Side-chain changes in a nanobody against L-dopachrome isomerase

The target is L-dopachrome isomerase from Euthyneura, possibly a single domain of it: MSTINIAGFVTTNVDSKSITDCFLSALSEMLAKMLHTEIEFVTLELQCNVVMMKAGSSFPMLNLRLFHNSNKVDIDTKHEYAKQIAEWLAKQIGIPENRVLVLFLDTRYCNAA

The starting nanobody, numbered sequentially along its chain, is: QVQLVESGGGLVQPGGSLRLSCAASGFTFSDYFMTWVRQAPGKGPEWIATINVEGKKLYADSTKGRFTISRDNAKNTLYLQMTSLKPEDTALYYCARVDGKTDYNLSPKYRGPGTQVTVSS

Predicted complex (target, then binder):
């Protein structure tokens, strides 16, 4: 049984002072629990103050690109996982839910080596 | 009918301070996120700050810690305290009402006409 590894890349146009000190640790814990892995196998990167636009607007937004090798995230489940993560992120940051984008990338199909 | 009326703008010297107010009526003010947006001549609208129904505040990088958004739900009023003003802060500043679940919508019926801030010597 292969270990489930998660790499998450968060980008937002929100200023870093508006993000709580515990945001990354809280996100790590939530992802590890949701995807049935341990915190030591979760890697996160946060980039704040990014120039971003959605629907012609530069209002607050946040994208999470989540690379994973989990067989529990598939065509039948990924929408509900993405929705739950987006709702959590929207509440943590304090922005409208439809300004949060969560993308899953399954590394089992992306790795050339 | 939603009404938002901004005030407190004016001419200030660089390094100065201003406090903008936005008086709200025609809706339950405490139920909505509120936001400040500015628009300089020849530029598109620029988001400045948002405050949600629980009082959580978000700021754009352009503020660089110089601006503070706040709200007084008892007075149906939104505020923007600006300090250390720079010439590049010169713009029309307006407030807007935002639903907490949908995308931002800056249609004229949910925003005010704005108050001018001019920063020059």
């Amino acid at each position: 049984m292969s270990t489930i590894n998660i790499a998450g890349f968060v980008t937002t146009n929100v200023d870093s002072k508006s993000i709580t000190d515990c945001f990354l640790s809280a996100l790590s814990e939530m992802l590890a629990k949701m995807l049935h892995t341990e915190i030591e196998f979760v890697t996160l990167e946060l980039q704040c103050n990014v120039v971003m636009m959605k629907a012609g607007s530069s209002f607050p937004m946040l994208n999470l690109r989540l690379f994973h090798n989990s067989n529990k995230v598939d065509i039948d489940t990924k929408h509900e996982y993405a929705k739950q993560i987006a709702e959590w992120l929207a509440k943590q940051i304090g922005i409208p839910e439809n300004r949060v984008l969560v993308l899953f990338l399954d590394t089992r199909y992306c790795n050339a080596a | 009918q939603v009404q938002l009326v901004e005030s407190g703008g004016g001419l200030v010297q660089p390094g100065g301070s201003l406090r903008l107010s936005c008086a709200a009526s025609g809706f339950t003010f405490s139920d909505y996120f509120m936001t400040w947006v500015r628009q300089a001549p020849g530029k598109g609208p620029e988001w400045i700050a948002t405050i949600n129904v629980e009082g959580k505040k978000l700021y754009a990088d352009s503020t660089k810690g110089r601006f503070t958004i706040s709200r007084d739900n008892a007075k149906n009023t939104l505020y923007l305290q600006m300090t250390s003003l720079k010439p590049e802060d010169t713009a029309l500043y307006y407030c807007a009402r935002v639903d907490g679940k949908t995308d931002y919508n800056l249609s004229p019926k949910y925003r005010g006409p704005g108050t001018q801030v001019t920063v020059s010597s």

All structures and binding outcomes here come from computation, not from laboratory measurement.

The first trial is p.Asp103Trp, in the binder's CDR3 loop. The aspartate forms salt bridges with target Lys54 and Arg99 and a backbone hydrogen bond to Asn98. Consider this mutation, which tends to worsen predicted binding. The variant cannot be placed reliably, plausibly because tryptophan has no charge to pair with these basic residues. The starting design remains the current lead.

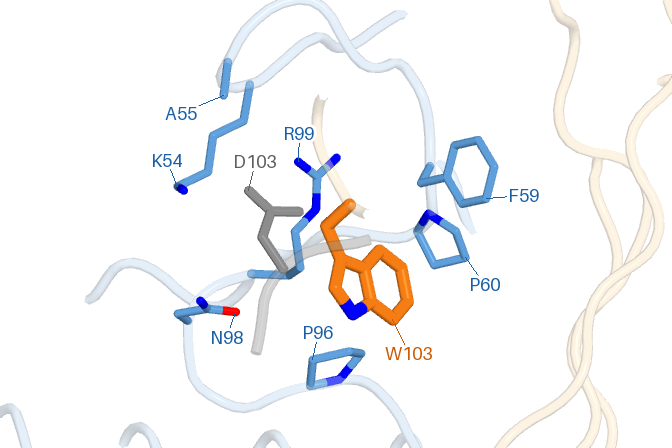
Here p.Asp103Trp is laid onto the earlier pose, with the old side chain gray, the new one orange and target residues, including Lys54 and Arg99, blue. Throughout, dashed lines are the polar contacts of just the one model drawn; a bond that most other predictions lack is treated as absent in the text.

The mutation p.Thr102Ser trims a CDR3 residue that only grazes target Pro96 and Asn98. What it does is boost predicted binding, and the variant becomes the current lead. Serine keeps the same faint contacts, while binder Asp103 loses its backbone hydrogen bond to target Asn98, so the contacts do not explain the gain.

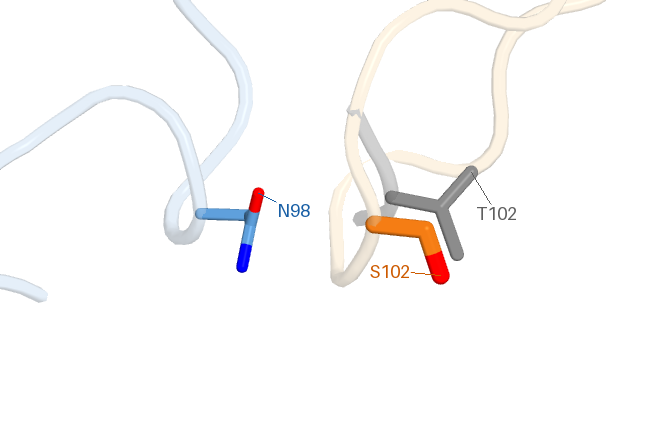
The p.Thr102Ser site is shown with target Asn98.

In p.Tyr104Trp, the original CDR3 tyrosine rests against target Phe59, Pro60, Pro96 and Arg99. One would expect this variant to bind far more weakly than the current lead. No dependable binding arrangement emerges, suggesting that the larger indole ring fits this spot poorly.

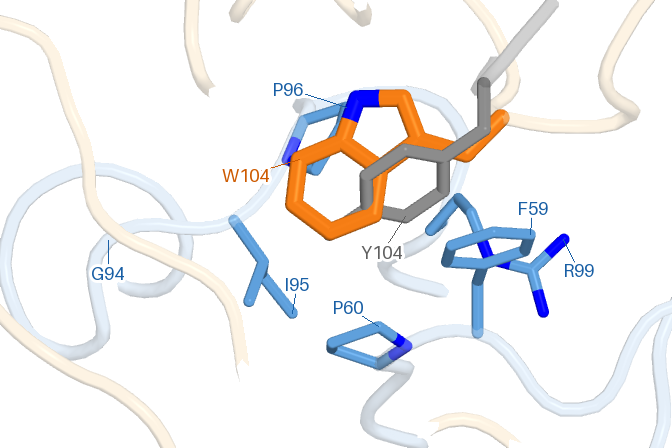
The p.Tyr104Trp site is shown with target Phe59, Pro60, Pro96 and Arg99.

Next, p.Lys101Ala replaces a CDR3 lysine that lies against target Glu97 and forms a salt bridge with it. Predicted binding under this mutation is severely impaired. The variant's placement is uncertain, but alanine can neither reach as far nor pair with the carboxylate, which probably accounts for the loss.

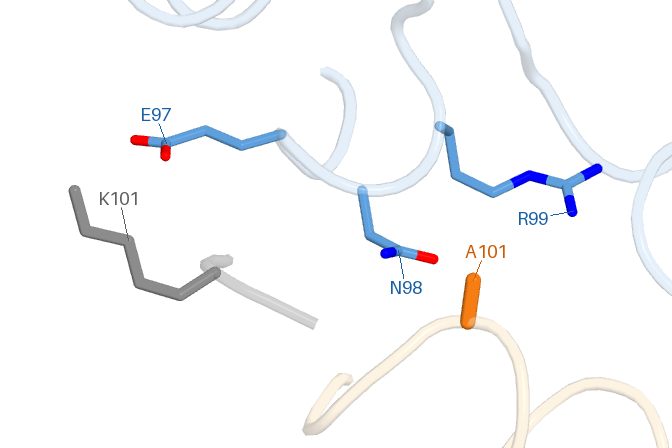
Here p.Lys101Ala is laid onto the earlier pose, beside target Glu97, Asn98 and Arg99.

With p.Gly100Glu, a side chain appears where the CDR3 backbone hydrogen-bonds to the backbone of target Glu97. In this case, modelled binding suffers. The new residue makes a backbone hydrogen bond to target Asn98 instead. Binder Lys101 loses its salt bridge, and binder Asp103 its packing against target Asn98 and Arg99. This disturbance of CDR3 seems to outweigh contacts gained by binder Phe33, Tyr59 and Asp61.

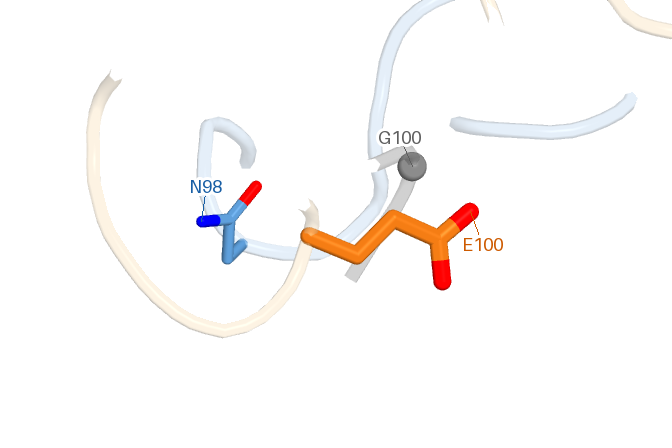
For p.Gly100Glu, the old binder is laid onto the new pose, beside target Asn98.

In CDR2, p.Glu54Phe changes a glutamate in marginal contact with target Lys91. Consider this swap, which is predicted to worsen binding greatly. The complex cannot be modelled with confidence. Opposite charges attract even without close packing, so the glutamate may contribute more than its light contact suggests.

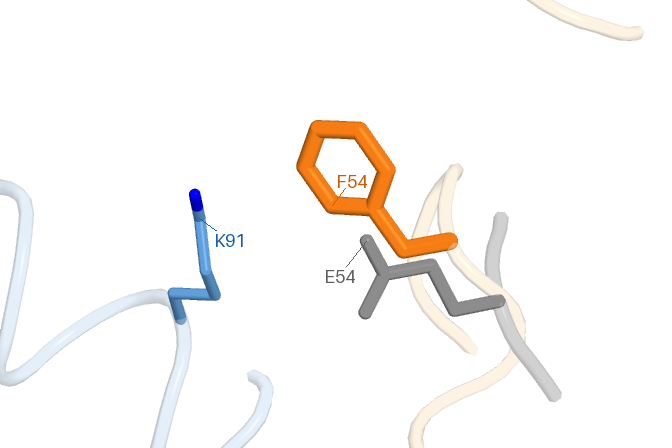
The p.Glu54Phe site is shown with target Lys91.

The mutation p.Tyr104Val returns to the tyrosine seated against target Phe59, Pro60, Pro96 and Arg99. What it does, basically, is reduce predicted binding sharply. There is no trustworthy structure to inspect, but valine is probably too short to cover the surface that the ring covers.

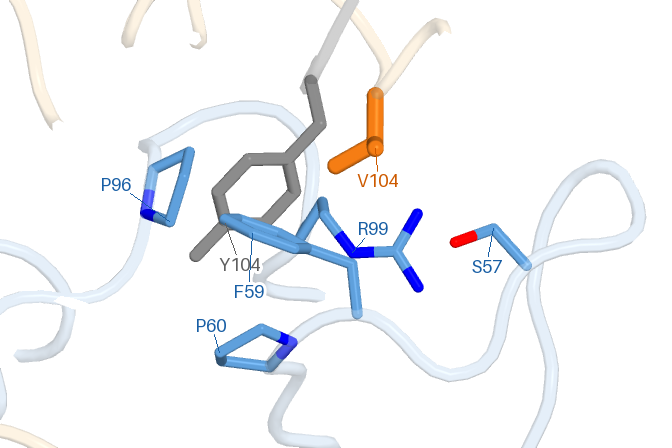
The p.Tyr104Val site is shown with target Phe59, Pro60, Pro96 and Arg99.

In CDR1, p.Phe33Trp enlarges a ring that lies on target Ile95 and Pro96. One would expect this variant to bind more tightly, and it becomes the current lead, with p.Thr102Ser retained. Tryptophan keeps those contacts and extends to target Gly94. A broader flat ring likely buries more of this nonpolar stretch of loop.

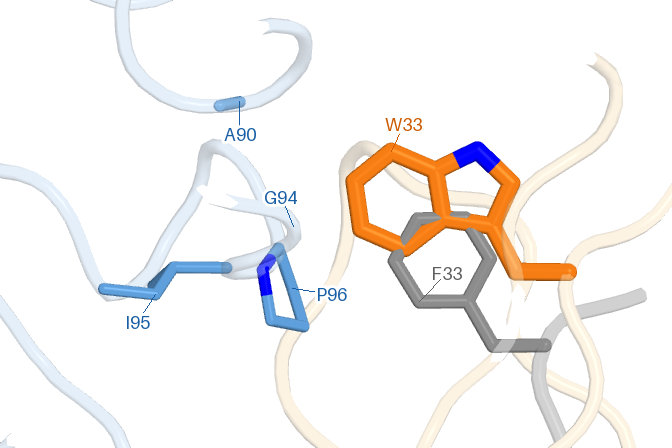
The p.Phe33Trp site is shown with target Gly94, Ile95 and Pro96.

The next trial, p.Asp103Tyr, replaces the aspartate that now rests against target Arg99 in a salt bridge. Computed binding under this mutation is heavily impaired, and no reliable complex emerges. As with tryptophan here, an aromatic ring appears to be a poor substitute for a compact negative charge.

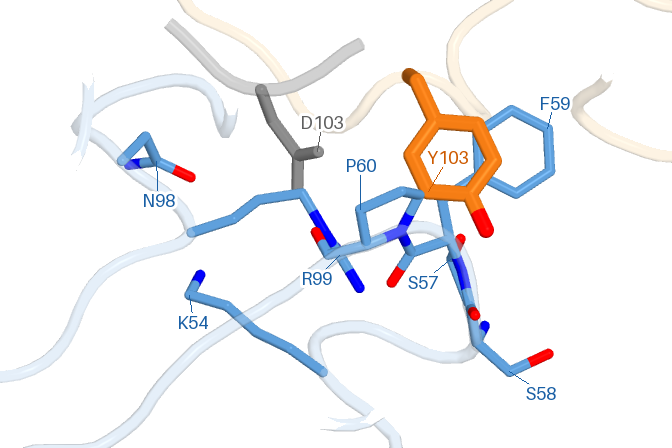
Here p.Asp103Tyr is laid onto the earlier pose, near target Lys54, Phe59 and Arg99.

In CDR2, p.Tyr59Trp alters a residue that only brushes target Ser18 in the current lead. As for predicted binding, it is essentially unaffected, and the mutation is not kept. Tryptophan lies against target Ser18 and makes a backbone hydrogen bond to it, while binder Pro45 meets target Phe59. Added contacts evidently need not improve a prediction.

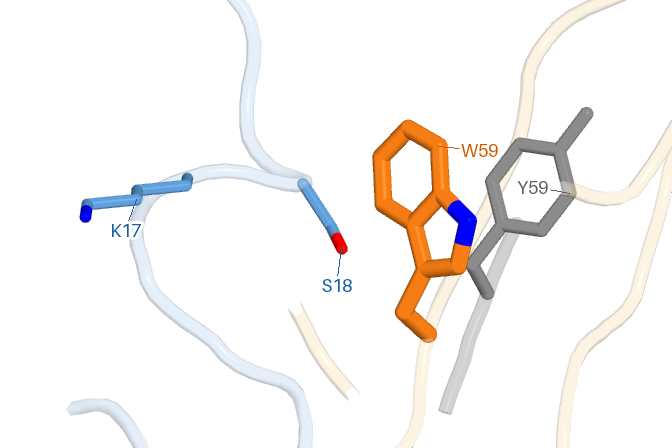
The p.Tyr59Trp site is shown with target Lys17 and Ser18.

The mutation p.Lys56Ser shortens a CDR2 side chain that leans on target Ile93. Consider this change, which tends to worsen modelled binding greatly. The variant's position on the target is unresolved. Lysine has a long hydrocarbon stem beneath its charge, and serine probably cannot replace that stem against the isoleucine.

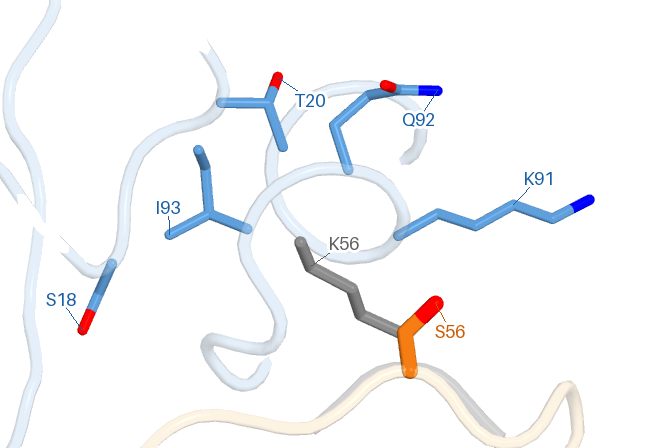
Here p.Lys56Ser is laid onto the earlier pose, near target Lys91, Gln92 and Ile93.

With p.Ser102Tyr, a ring replaces the serine that skims target Pro96 and Asn98. What this does is reduce predicted binding steeply, leaving no convincing bound arrangement. Since serine also fares better than threonine, this part of CDR3 may have little room for bulk.

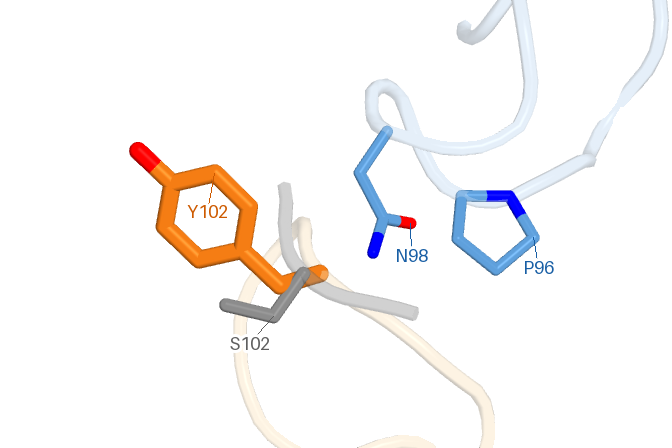
The p.Ser102Tyr site is shown with target Pro96 and Asn98.

In p.Lys101His, the outgoing lysine has a salt bridge to target Glu97 and a backbone-to-backbone hydrogen bond with target Asn98. One would expect the variant to bind much more weakly than the current lead. Its contacts cannot be assigned confidently. Histidine is shorter and mostly uncharged at neutral pH, so, like alanine, it probably forfeits the ion pair.

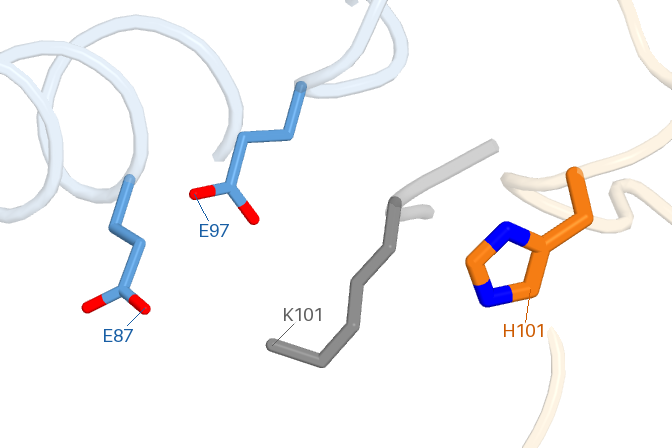
Here p.Lys101His is laid onto the earlier pose, near target Glu87 and Glu97.

The mutation p.Asp103Asn keeps the shape of the aspartate paired with target Arg99 and removes its charge. Predicted binding under this change is strongly impaired. Asparagine still lies against the arginine and hydrogen-bonds to it, while binder Tyr59 and Asp61 gain contacts with target Asp15 and Asn49, respectively. The salt bridge is gone, however, which points to lost charge as the problem shared with tryptophan and tyrosine here.

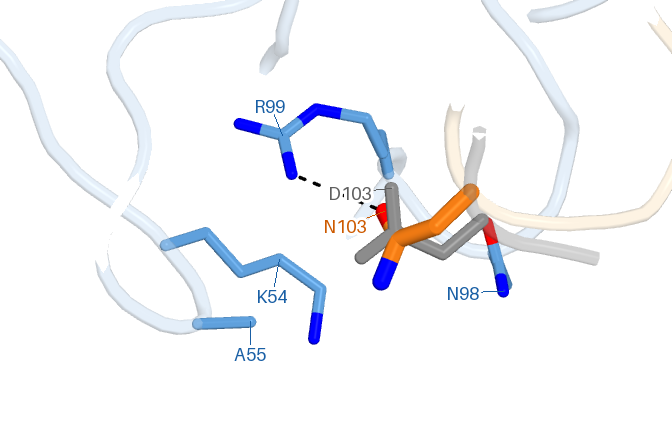
The p.Asp103Asn site is shown with target Lys54, Asn98 and Arg99.

Next, p.Tyr59Ser removes the ring from the CDR2 residue that lightly touches target Ser18. Here, predicted binding improves, and the mutation joins p.Phe33Trp/p.Thr102Ser in the current lead. Serine itself still makes little contact. Elsewhere, binder Pro45 meets target Phe59 and binder Lys64 hydrogen-bonds to target Ser18, while binder Glu54 loses a salt bridge with target Lys91. The benefit may be indirect, and since the Pro45 contact also appears with p.Tyr59Trp, the Lys64 bond is the likelier contributor.

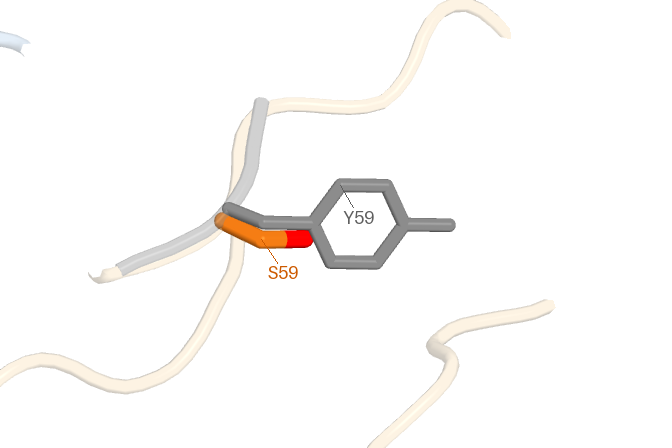
The p.Tyr59Ser site is shown, with no target residue near enough to draw.

The mutation p.Tyr104Met puts a flexible chain in place of the ring that contacts target Phe59, Pro60, Pro96 and Arg99. Consider this exchange, which is predicted to worsen binding greatly. The variant cannot be positioned with confidence. Together with tryptophan and valine, methionine suggests that hydrophobicity alone is insufficient, and that tyrosine's shape or hydroxyl matters.

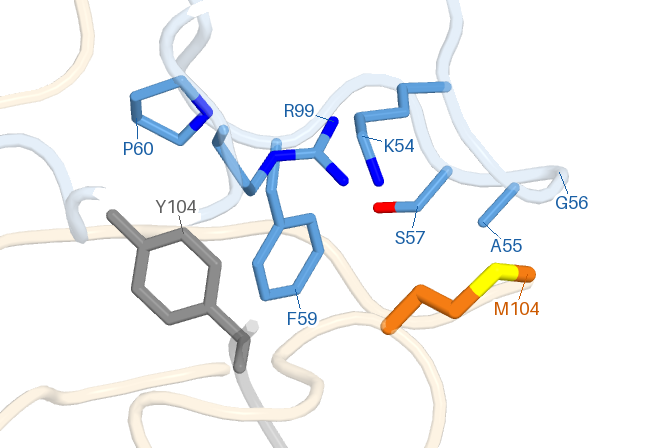
Here p.Tyr104Met is laid onto the earlier pose, near target Phe59, Pro60 and Arg99.

The best design overall is p.Phe33Trp/p.Tyr59Ser/p.Thr102Ser. It is predicted to bind far better than the starting nanobody, with moderate confidence in the modelled interface. Its sequence is: QVQLVESGGGLVQPGGSLRLSCAASGFTFSDYWMTWVRQAPGKGPEWIATINVEGKKLSADSTKGRFTISRDNAKNTLYLQMTSLKPEDTALYYCARVDGKSDYNLSPKYRGPGTQVTVSS

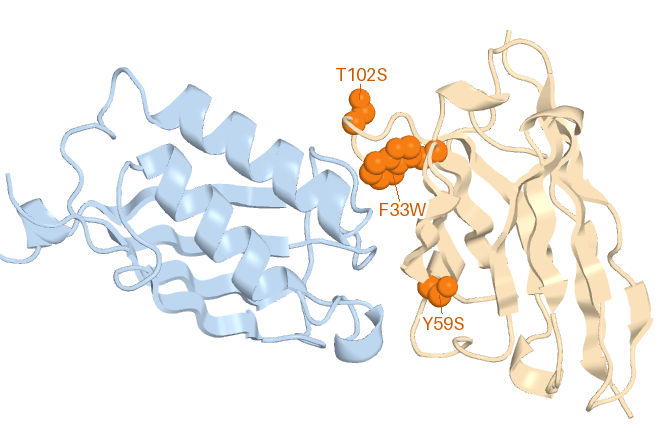
The final complex shows the target in pale blue, the binder in pale orange and the side chains that differ from the start as orange spheres.

Against this target, the predictions favor a CDR3 that complements the loop from target Pro96 to Arg99. That means a positive Lys101 for target Glu97, a negative Asp103 for target Arg99, Gly100 for backbone pairing, and a small residue such as serine at 102. They favor tyrosine at binder position 104, against target Phe59 and Pro60, a nonpolar patch that binder Val37, Pro45, Trp47, Leu58 and Leu106 also cover, though these are untested.

Elsewhere on the binder, the predictions favor a broad aromatic at 33 over target Gly94 to Pro96, a long lysine at 56 against target Ile93, serine at 59, and glutamate over phenylalanine at 54, even without a lasting salt bridge. They argue against neutralizing the CDR3 charges at 101 and 103, adding bulk at 100 or 102, and treating Tyr104 as interchangeable with other hydrophobic residues.